User: The target is a Fido domain-containing protein: MIEYLTVEDLLALAEDLRVPKIRDLGLLDSAAHRPQVSLMGQDAYPTLHEKAAVLLESVVRNHPLIDGNKRLSWMATFVFYGLNGHDLDAPEDDAYDLVIAMSTGSRTYQDASVELARWAKPLG

The starting antibody Fv, with heavy (HC) and light (LC) chains each numbered sequentially, is: VH: QVQLQESGPGLVKPSQTLSLTCSFSGFSISDRYKNWGWIRQPSGKGLEWLAHIEVDGYKEYNPSLKSRLTISKDTSKNQVSLKITSVTAADTAVYFCAHRYEDITAYAYWGQGTLVTVSS VL: DIQMTQSTSSLSASVGDRVTITCRASQSIDGFLNWYQQKPGKAVKLLIYSTDELQSGVPSRFSGSGSGTDYTLTISSLQQEDFATYFCQQDFDIDRTFGQGTKLEIK

A model of the two together, with the target as the first chain:
């Protein structure tokens, strides 16, 4: 069973990052819910890593905050993995490059899910 | 050390487009999440924030001026540019470019400014 | 639109004085308040960010305080080089507005 971040979780993370000013709460709520979207009773994003990738993408691309959307996108992804029994062990430079690529749209969430899968290590 | 230098036309006629360029140098790996902004100061008056551009190309504009402003960057030339369309005498000011890190909520480094006068 | 008000446009003081400059926001800005120094012919200098965080290279005689809508910049013992214009700025909302400035002049 996958544990999902709520909009309240994302707000708390933004507060911890000292970027709590919301541009559009609906966009933040949408980002929180995207990983669990279903179509015809099926997960739109069936793997843990695809769910993480669309969470990251939605936060960074939708710009729900006034500032700090890139930092929140990575922090939310990190916490999402932690809730689901994984450590996200990414080199800082590679993590940065992925966040930038997702924010510009130059990489798909499917590409991002492959990269995230390489970095995700079971806790244990 | 980060250094910024503005370049502009000095004089622009009303209704034309004002174009400004900021050249910057002094990069380090710690500067990855850096943003650039433009601020102006009419003669003898206060400062007005105009726009900023983020490392990924995301742009934010002063809402009162948004329809006339365009900010862009050219990473190969280490330059940030600002255009202001349909200028009037009210756009006469000293224009500054400035740099901030995403995790510091302030402009830490400023250029010396360049005066632009809008006059017939 | 958040208006930033520096009620004093000009302030006279002597070297060695303790000086306080105030800034008021039209609504709470949650401590996202910066202070800048401007001297003629020089680049604008960041002094303090996030209400009370001293920027690197700024002398310890500068300090900031405040919360909500009311913020202050304090210079504990004024030096000759401190005569300048001081601007507050909110970095809470997208308009990132500045106060109109307080000019600190020699008495």
């Amino acid at each position: 069973m996958i544990e999902y971040l709520t909009v309240e979780d994302l707000l708390a993370l933004a507060e911890d990052l000292r970027v709590p000013k919301i541009r559009d709460l609906g966009l933040l709520d949408s980002a929180a819910h995207r990983p669990q979207v279903s179509l015809m009773g099926q997960d739109a994003y069936p793997t843990l890593h695809e769910k993480a990738a669309v969470l990251l993408e939605s936060v960074v691309r939708n710009h729900p905050l006034i500032d700090g959307n890139k930092r929140l996108s990575w922090m939310a992804t990190f916490v999402f993995y932690g809730l689901n029994g994984h450590d996200l062990d990414a080199p800082e430079d590679d993590a940065y490059d992925l966040v930038i690529a997702m924010s510009t749209g130059s990489r798909t969430y499917q590409d991002a899910s492959v990269e995230l899968a390489r970095w995700a290590k079971p806790l244990g | 050390q980060v250094q910024l230098q503005e370049s502009g036309p000095g004089l622009v006629k009303p209704s034309q487009t004002l174009s400004l360029t900021c050249s910057f140098s002094g990069f380090s790996i710690s500067d990855r999440y850096k943003n650039w902004g433009w601020i102006r100061q009419p003669s003898g008056k206060g400062l007005e924030w105009l726009a900023h551009i983020e490392v990924d190309g995301y742009k934010e504009y002063n809402p009162s001026l948004k329809s006339r402003l365009t900010i862009s960057k050219d990473t190969s030339k280490n330059q940030v540019s600002l255009k202001i369309t349909s200028v009037t005498a009210a756009d006469t000011a000293v224009y500054f470019c400035a740099h901030r890190y995403e995790d510091i909520t302030a402009y830490a480094y400023w250029g010396q400014g360049t005066l632009v006068t809008v006059s017939s | 639109d958040i208006q930033m008000t520096q009620s004093t446009s000009s302030l006279s003081a002597s070297v060695g004085d303790r000086v306080t400059i105030t800034c008021r926001a039209s609504q709470s800005i949650d401590g996202f308040l910066n202070w800048y120094q401007q001297k003629p012919g020089k680049a604008v200098k960041l002094l303090i960010y996030s209400t009370d965080e001293l920027q690197s290279g700024v002398p310890s005689r500068f300090s900031g305080s405040g919360s909500g809508t009311d913020y202050t910049l304090t210079i504990s013992s004024l030096q000759q080089e401190d005569f300048a214009t001081y601007f507050c700025q909110q970095d809470f909302d997208i308009d990132r507005t500045f106060g109109q400035g307080t000019k600190l002049e020699i008495k």

Reply: All structures and binding outcomes here are computed predictions, not measurements.

User: The first step is HC R32M/LC F32L. HC R32 forms salt bridges with target D93 and D97, and meets target Y96 through packing and a backbone hydrogen bond. LC F32 rests on target P20. Is the pair predicted to mature affinity?

Reply: No, predicted affinity erodes, so the starting design remains the current lead. LC L32 still meets P20 and HC E102 gains contact with target K70, but HC M32 only grazes Y96. The lost salt bridges are a likely cause, though the edits are not separated.

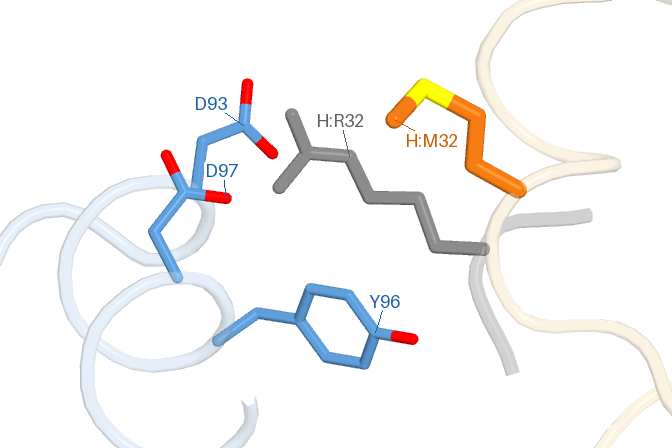
HC R32M, with the old side chain gray, the new one orange and target D93, Y96 and D97 blue. Dashes in these pictures mark polar contacts in a single prediction; the description keeps to bonds found in a majority of the models.

User: HC Y33 lies against target Y96. Would you expect HC Y33I to loosen the binder's hold?

Reply: Yes, the modelled hold loosens. I33 still touches Y96, but a small branched side chain probably covers that aromatic surface less well than another ring does.

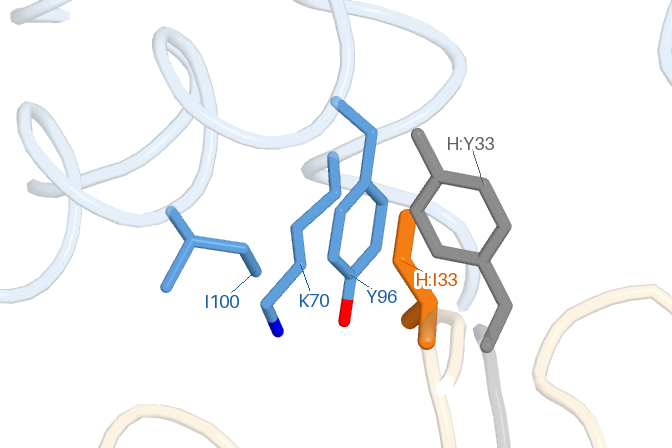
HC Y33I beside target K70, Y96 and I100.

User: HC E102 has a backbone hydrogen bond with target R71. Does HC E102Q strengthen predicted binding?

Reply: No, predicted binding gets far weaker. Q102 only brushes target K70, R71 and Y96, while HC Y58 and E60 lose their bonds to target R23. A negative charge near K70 and R71 may help seat the whole heavy chain.

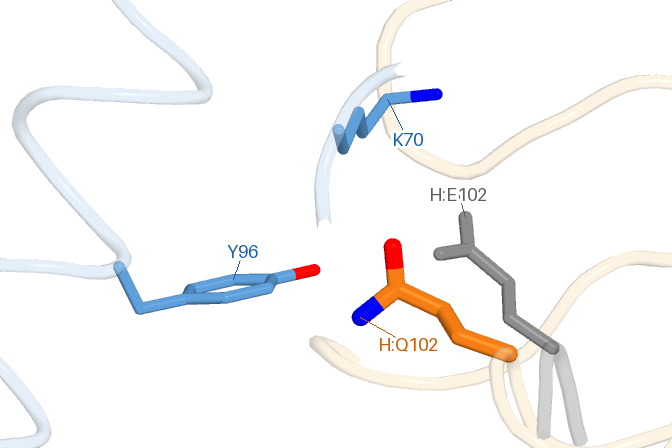
HC E102Q beside target K70 and Y96.

User: Next is HC K34Q/LC F92Y. HC K34 has no stable target contact, and LC F92 leans on target K21. Would this count as affinity maturation in the model?

Reply: Yes, computed affinity improves, and both edits enter the current lead. HC Q34 lightly touches target Y96, and LC Y92 keeps the K21 contact. Removing a positive charge or adding a polar hydroxyl could help, but neither edit can be credited alone.

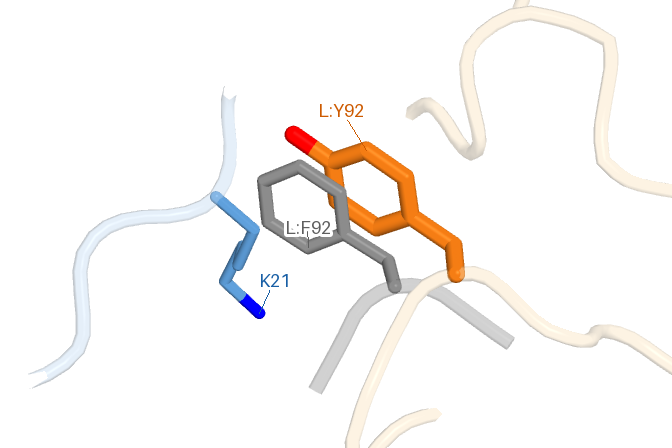
LC F92Y beside target K21.

User: HC G57 makes no lasting contact with the target. Would you expect HC G57D to loosen the hold?

Reply: No, the predicted hold tightens, and the edit is kept. D57 has no consistent partner either, so the contacts do not explain the gain.

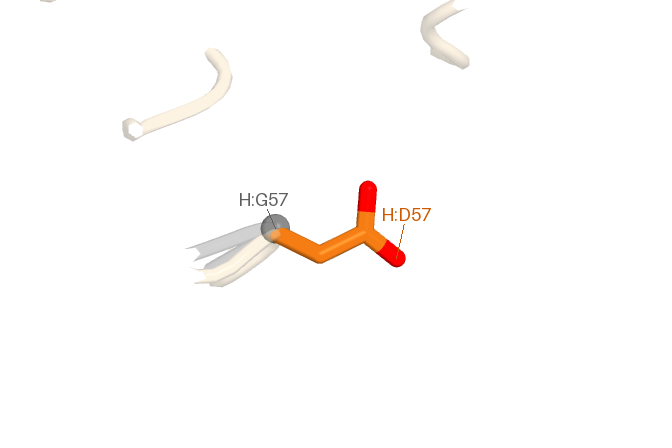
HC G57D, with no target residue close enough to draw.

User: HC D103 sits against target R71. Does HC D103T strengthen modelled binding?

Reply: No, modelled binding stays about the same, and the current lead keeps D103. Threonine also sits against R71, suggesting that this contact does not depend on a negative charge.

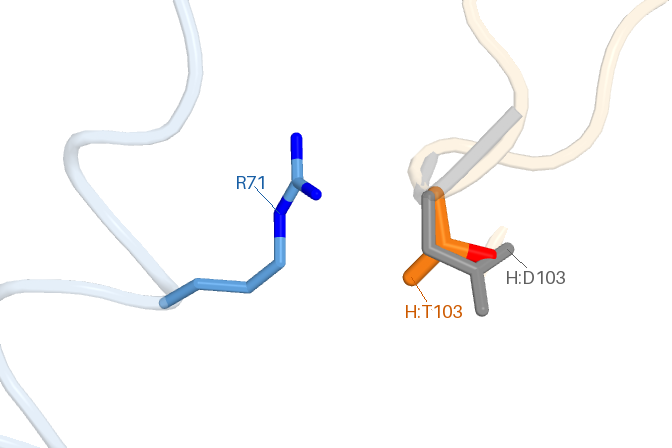
HC D103T beside target R71.

User: HC R32 now touches target D93 and Y96, with salt bridges to target D93 and D97. Is HC R32N predicted to mature affinity?

Reply: No, predicted affinity erodes. The shorter, neutral asparagine holds no stable contact, although HC E102 gains a salt bridge to target K70. As with methionine, the likely cost is losing a long, positive side chain that reaches both acids.

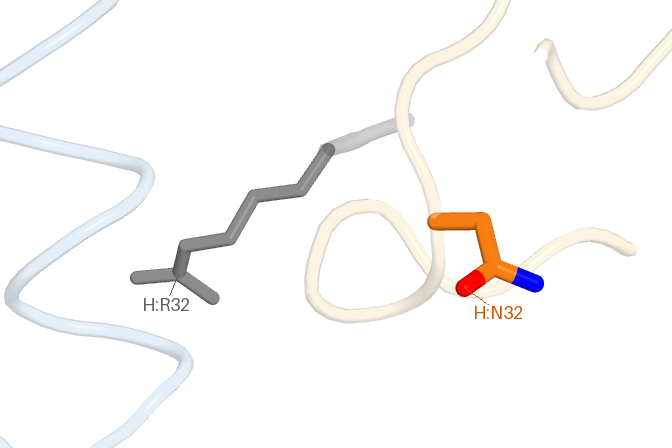
HC R32N, with the old binder laid onto the new pose and no target residue close enough to draw.

User: LC D30 only skims target R18 and P20. Would you expect LC D30S to loosen the hold?

Reply: No, the computed hold is essentially unchanged, and D30 stays. Serine loses those faint contacts, while LC Y92 picks up P20. The aspartate seems to contribute little.

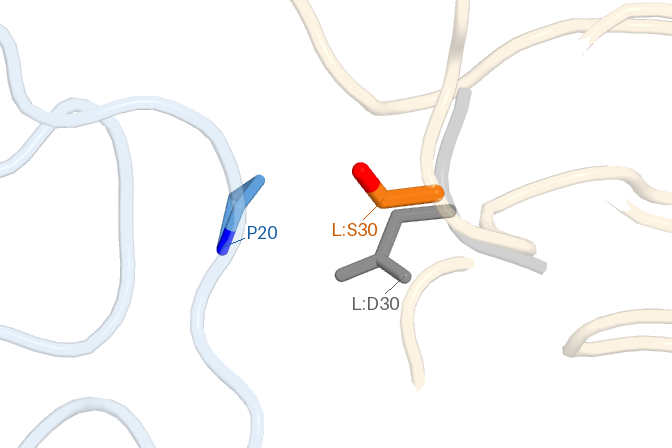
LC D30S beside target P20.

User: LC I94 makes only glancing contact with target I66. Does LC I94P strengthen predicted binding?

Reply: No, it is predicted to get far weaker. Proline does settle against I66, but HC D103 loses contact with target R71. Proline restricts the backbone, so it may reshape this loop and disturb its neighbours.

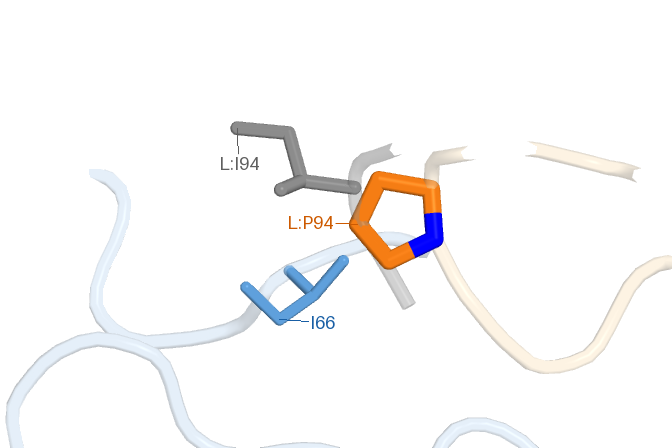
LC I94P beside target I66.

User: HC V55 rests against target I100. Would HC V55T be an affinity-maturing edit in the model?

Reply: No, modelled affinity stays roughly flat, and V55 is retained. T55 keeps the I100 contact, and HC E102 gains a salt bridge to target K70. Threonine has nearly the shape of valine, which probably suffices here.

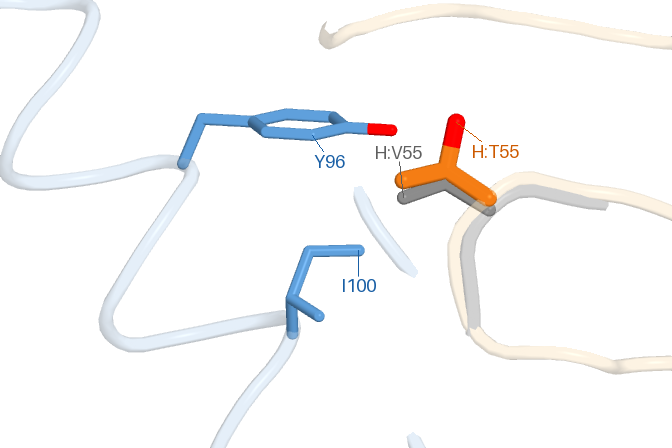
HC V55T beside target Y96 and I100.

User: The next step is HC D56G/LC F32Y. HC D56 nestles among target K70, I100 and S103, with a salt bridge to K70 and a hydrogen bond to S103. LC F32 covers target R18 and P20. Would you expect a looser hold?

Reply: Yes, the predicted hold loosens greatly. HC G56 has only a backbone hydrogen bond with S103, and LC Y32 bonds to the R18 backbone. HC D103 loses target R71, and new contacts, including HC D57 with target T104, do not compensate. Removing the well-connected aspartate is a plausible cause, but this step does not isolate it.

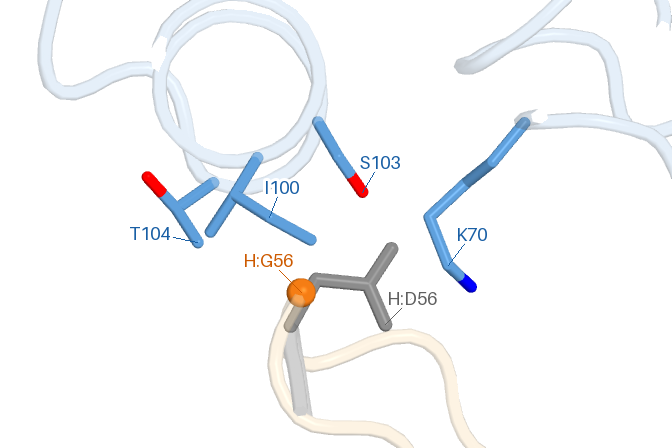
HC D56G beside target K70, I100, S103 and T104.

User: LC F32Q replaces that same ring on target R18 and P20. Does it strengthen computed binding?

Reply: Yes, computed binding strengthens, and Q32 joins the current lead. Glutamine only grazes R18 and P20, but LC E53 gains a salt bridge to R18. The flexible, polar side chain may leave room for that pairing.

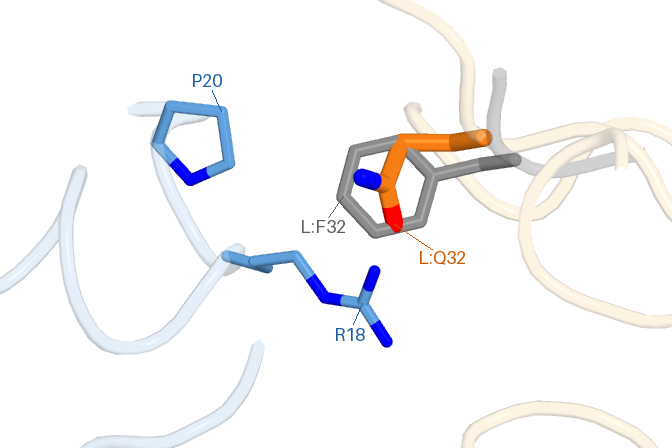
LC F32Q beside target R18 and P20.

User: LC D91 has no stable target contact in the current lead. Is LC D91S expected to mature affinity?

Reply: Yes, predicted affinity rises, and the edit is carried forward. S91 has no lasting partner either, but LC D93 gains a salt bridge to target K21, and HC E54 no longer sits close to the like-charged target D67. LC D91 lies near D67 in the starting design, so removing its charge may ease repulsion in this area.

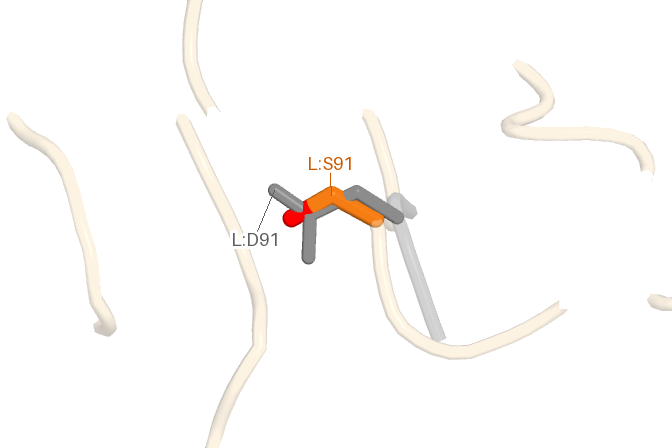
LC D91S, with no target residue close enough to draw.

User: LC G31 brushes target R18, and LC Q32 now hydrogen-bonds to that residue's backbone. Would you expect LC G31Y/Q32W to loosen the hold?

Reply: No, the modelled hold is about the same, and neither edit is kept. Y31 finds no stable partner, while W32 spreads over target R18, V19 and P20. LC Y92 gains a backbone hydrogen bond with target K21, but HC E102 loses its own with target R71. The gains and losses may cancel.

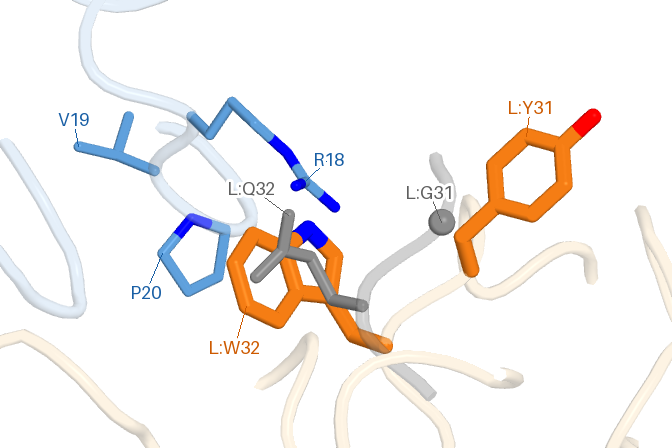
LC G31Y/Q32W beside target R18, V19 and P20.

User: HC E54 forms a salt bridge with target K70, and LC R96 forms one with target D67. Does HC E54T/LC R96T strengthen predicted binding?

Reply: No, predicted binding gets far weaker. The binder cannot be placed reliably on the target, so its new contacts are unknown. Losing both charge pairs is a reasonable explanation, with each edit's share uncertain.

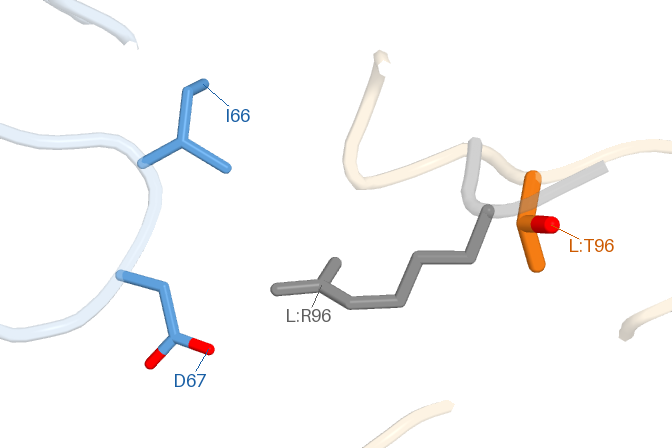
LC R96T beside target I66 and D67.

User: LC R96S alone replaces that arginine paired with target D67. Would the model class it as affinity-maturing?

Reply: No, computed affinity erodes. Serine makes no lasting contact, and HC E54 again lies close to D67. The arginine probably both binds D67 and offsets the negative charge around it, which also fits the previous step.

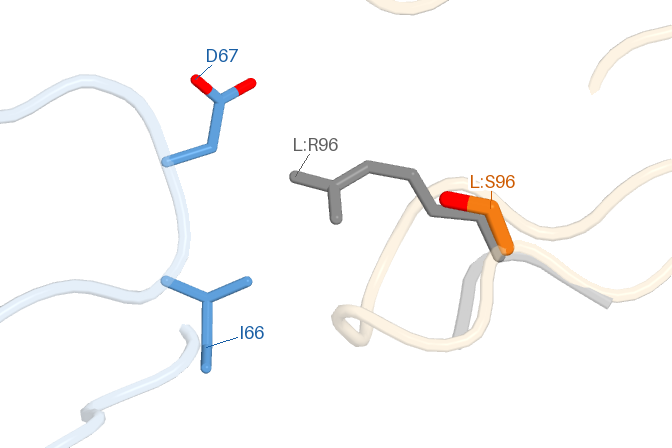
LC R96S beside target I66 and D67.

User: LC D30 now touches target P20 and lies near the like-charged target E15, while LC Q32 bonds to the backbone of target R18. Would you expect LC D30S/Q32F to loosen the hold?

Reply: No, the predicted hold hardly changes, so the current lead stands. S30 has no stable contact, and F32 covers target R18, V19 and P20. Again LC Y92 gains a backbone bond with target K21 as HC E102 loses its bond with target R71. Relief from E15 repulsion may offset giving up glutamine, but the edits are not separated in this background.

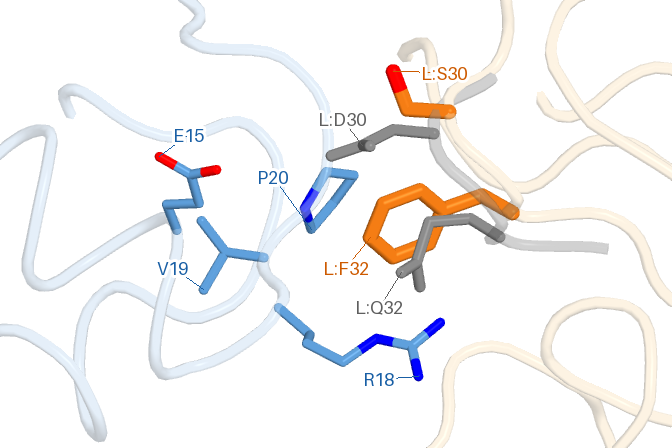
LC D30S/Q32F beside target E15, R18, V19 and P20.

User: Which design is best overall, and what does this target want from a binder?

Reply: The best carries HC K34Q/G57D and LC F32Q/D91S/F92Y. It is predicted to bind far better than the start, with a confidently modelled interface.

Its sequence is: VH: QVQLQESGPGLVKPSQTLSLTCSFSGFSISDRYQNWGWIRQPSGKGLEWLAHIEVDDYKEYNPSLKSRLTISKDTSKNQVSLKITSVTAADTAVYFCAHRYEDITAYAYWGQGTLVTVSS VL: DIQMTQSTSSLSASVGDRVTITCRASQSIDGQLNWYQQKPGKAVKLLIYSTDELQSGVPSRFSGSGSGTDYTLTISSLQQEDFATYFCQQSYDIDRTFGQGTKLEIK

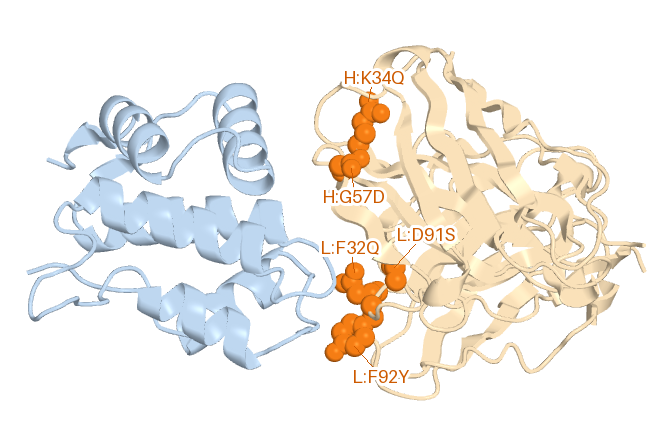
The whole final complex, with the target pale blue, the binder pale orange and side chains that differ from the start as orange spheres.

The predictions favor charges matched to each patch of the target. They prefer arginine at HC 32 for target D93 and D97, and at LC 96 for target D67, which also pairs with HC R100. They strongly prefer glutamate over glutamine at HC 102, near target K70 and R71. The acids HC E54 and D56 pair with K70 and look worth keeping, though each is replaced only alongside another edit. HC Y58 and E60 engage target R23 but are never varied.

For packing, the predictions favor an aromatic ring at HC 33 against target Y96, and accept valine or threonine at HC 55 against target I100. HC 103 and LC 30 also tolerate a small neutral replacement. Glutamine suits LC 32, although aromatic residues match it when combined with a neighbouring edit. Positions without direct contact matter too, with aspartate preferred at HC 57 and serine at LC 91.

The predictions argue against removing the charges that anchor the interface, crowding acids near target D67, or putting proline at LC 94.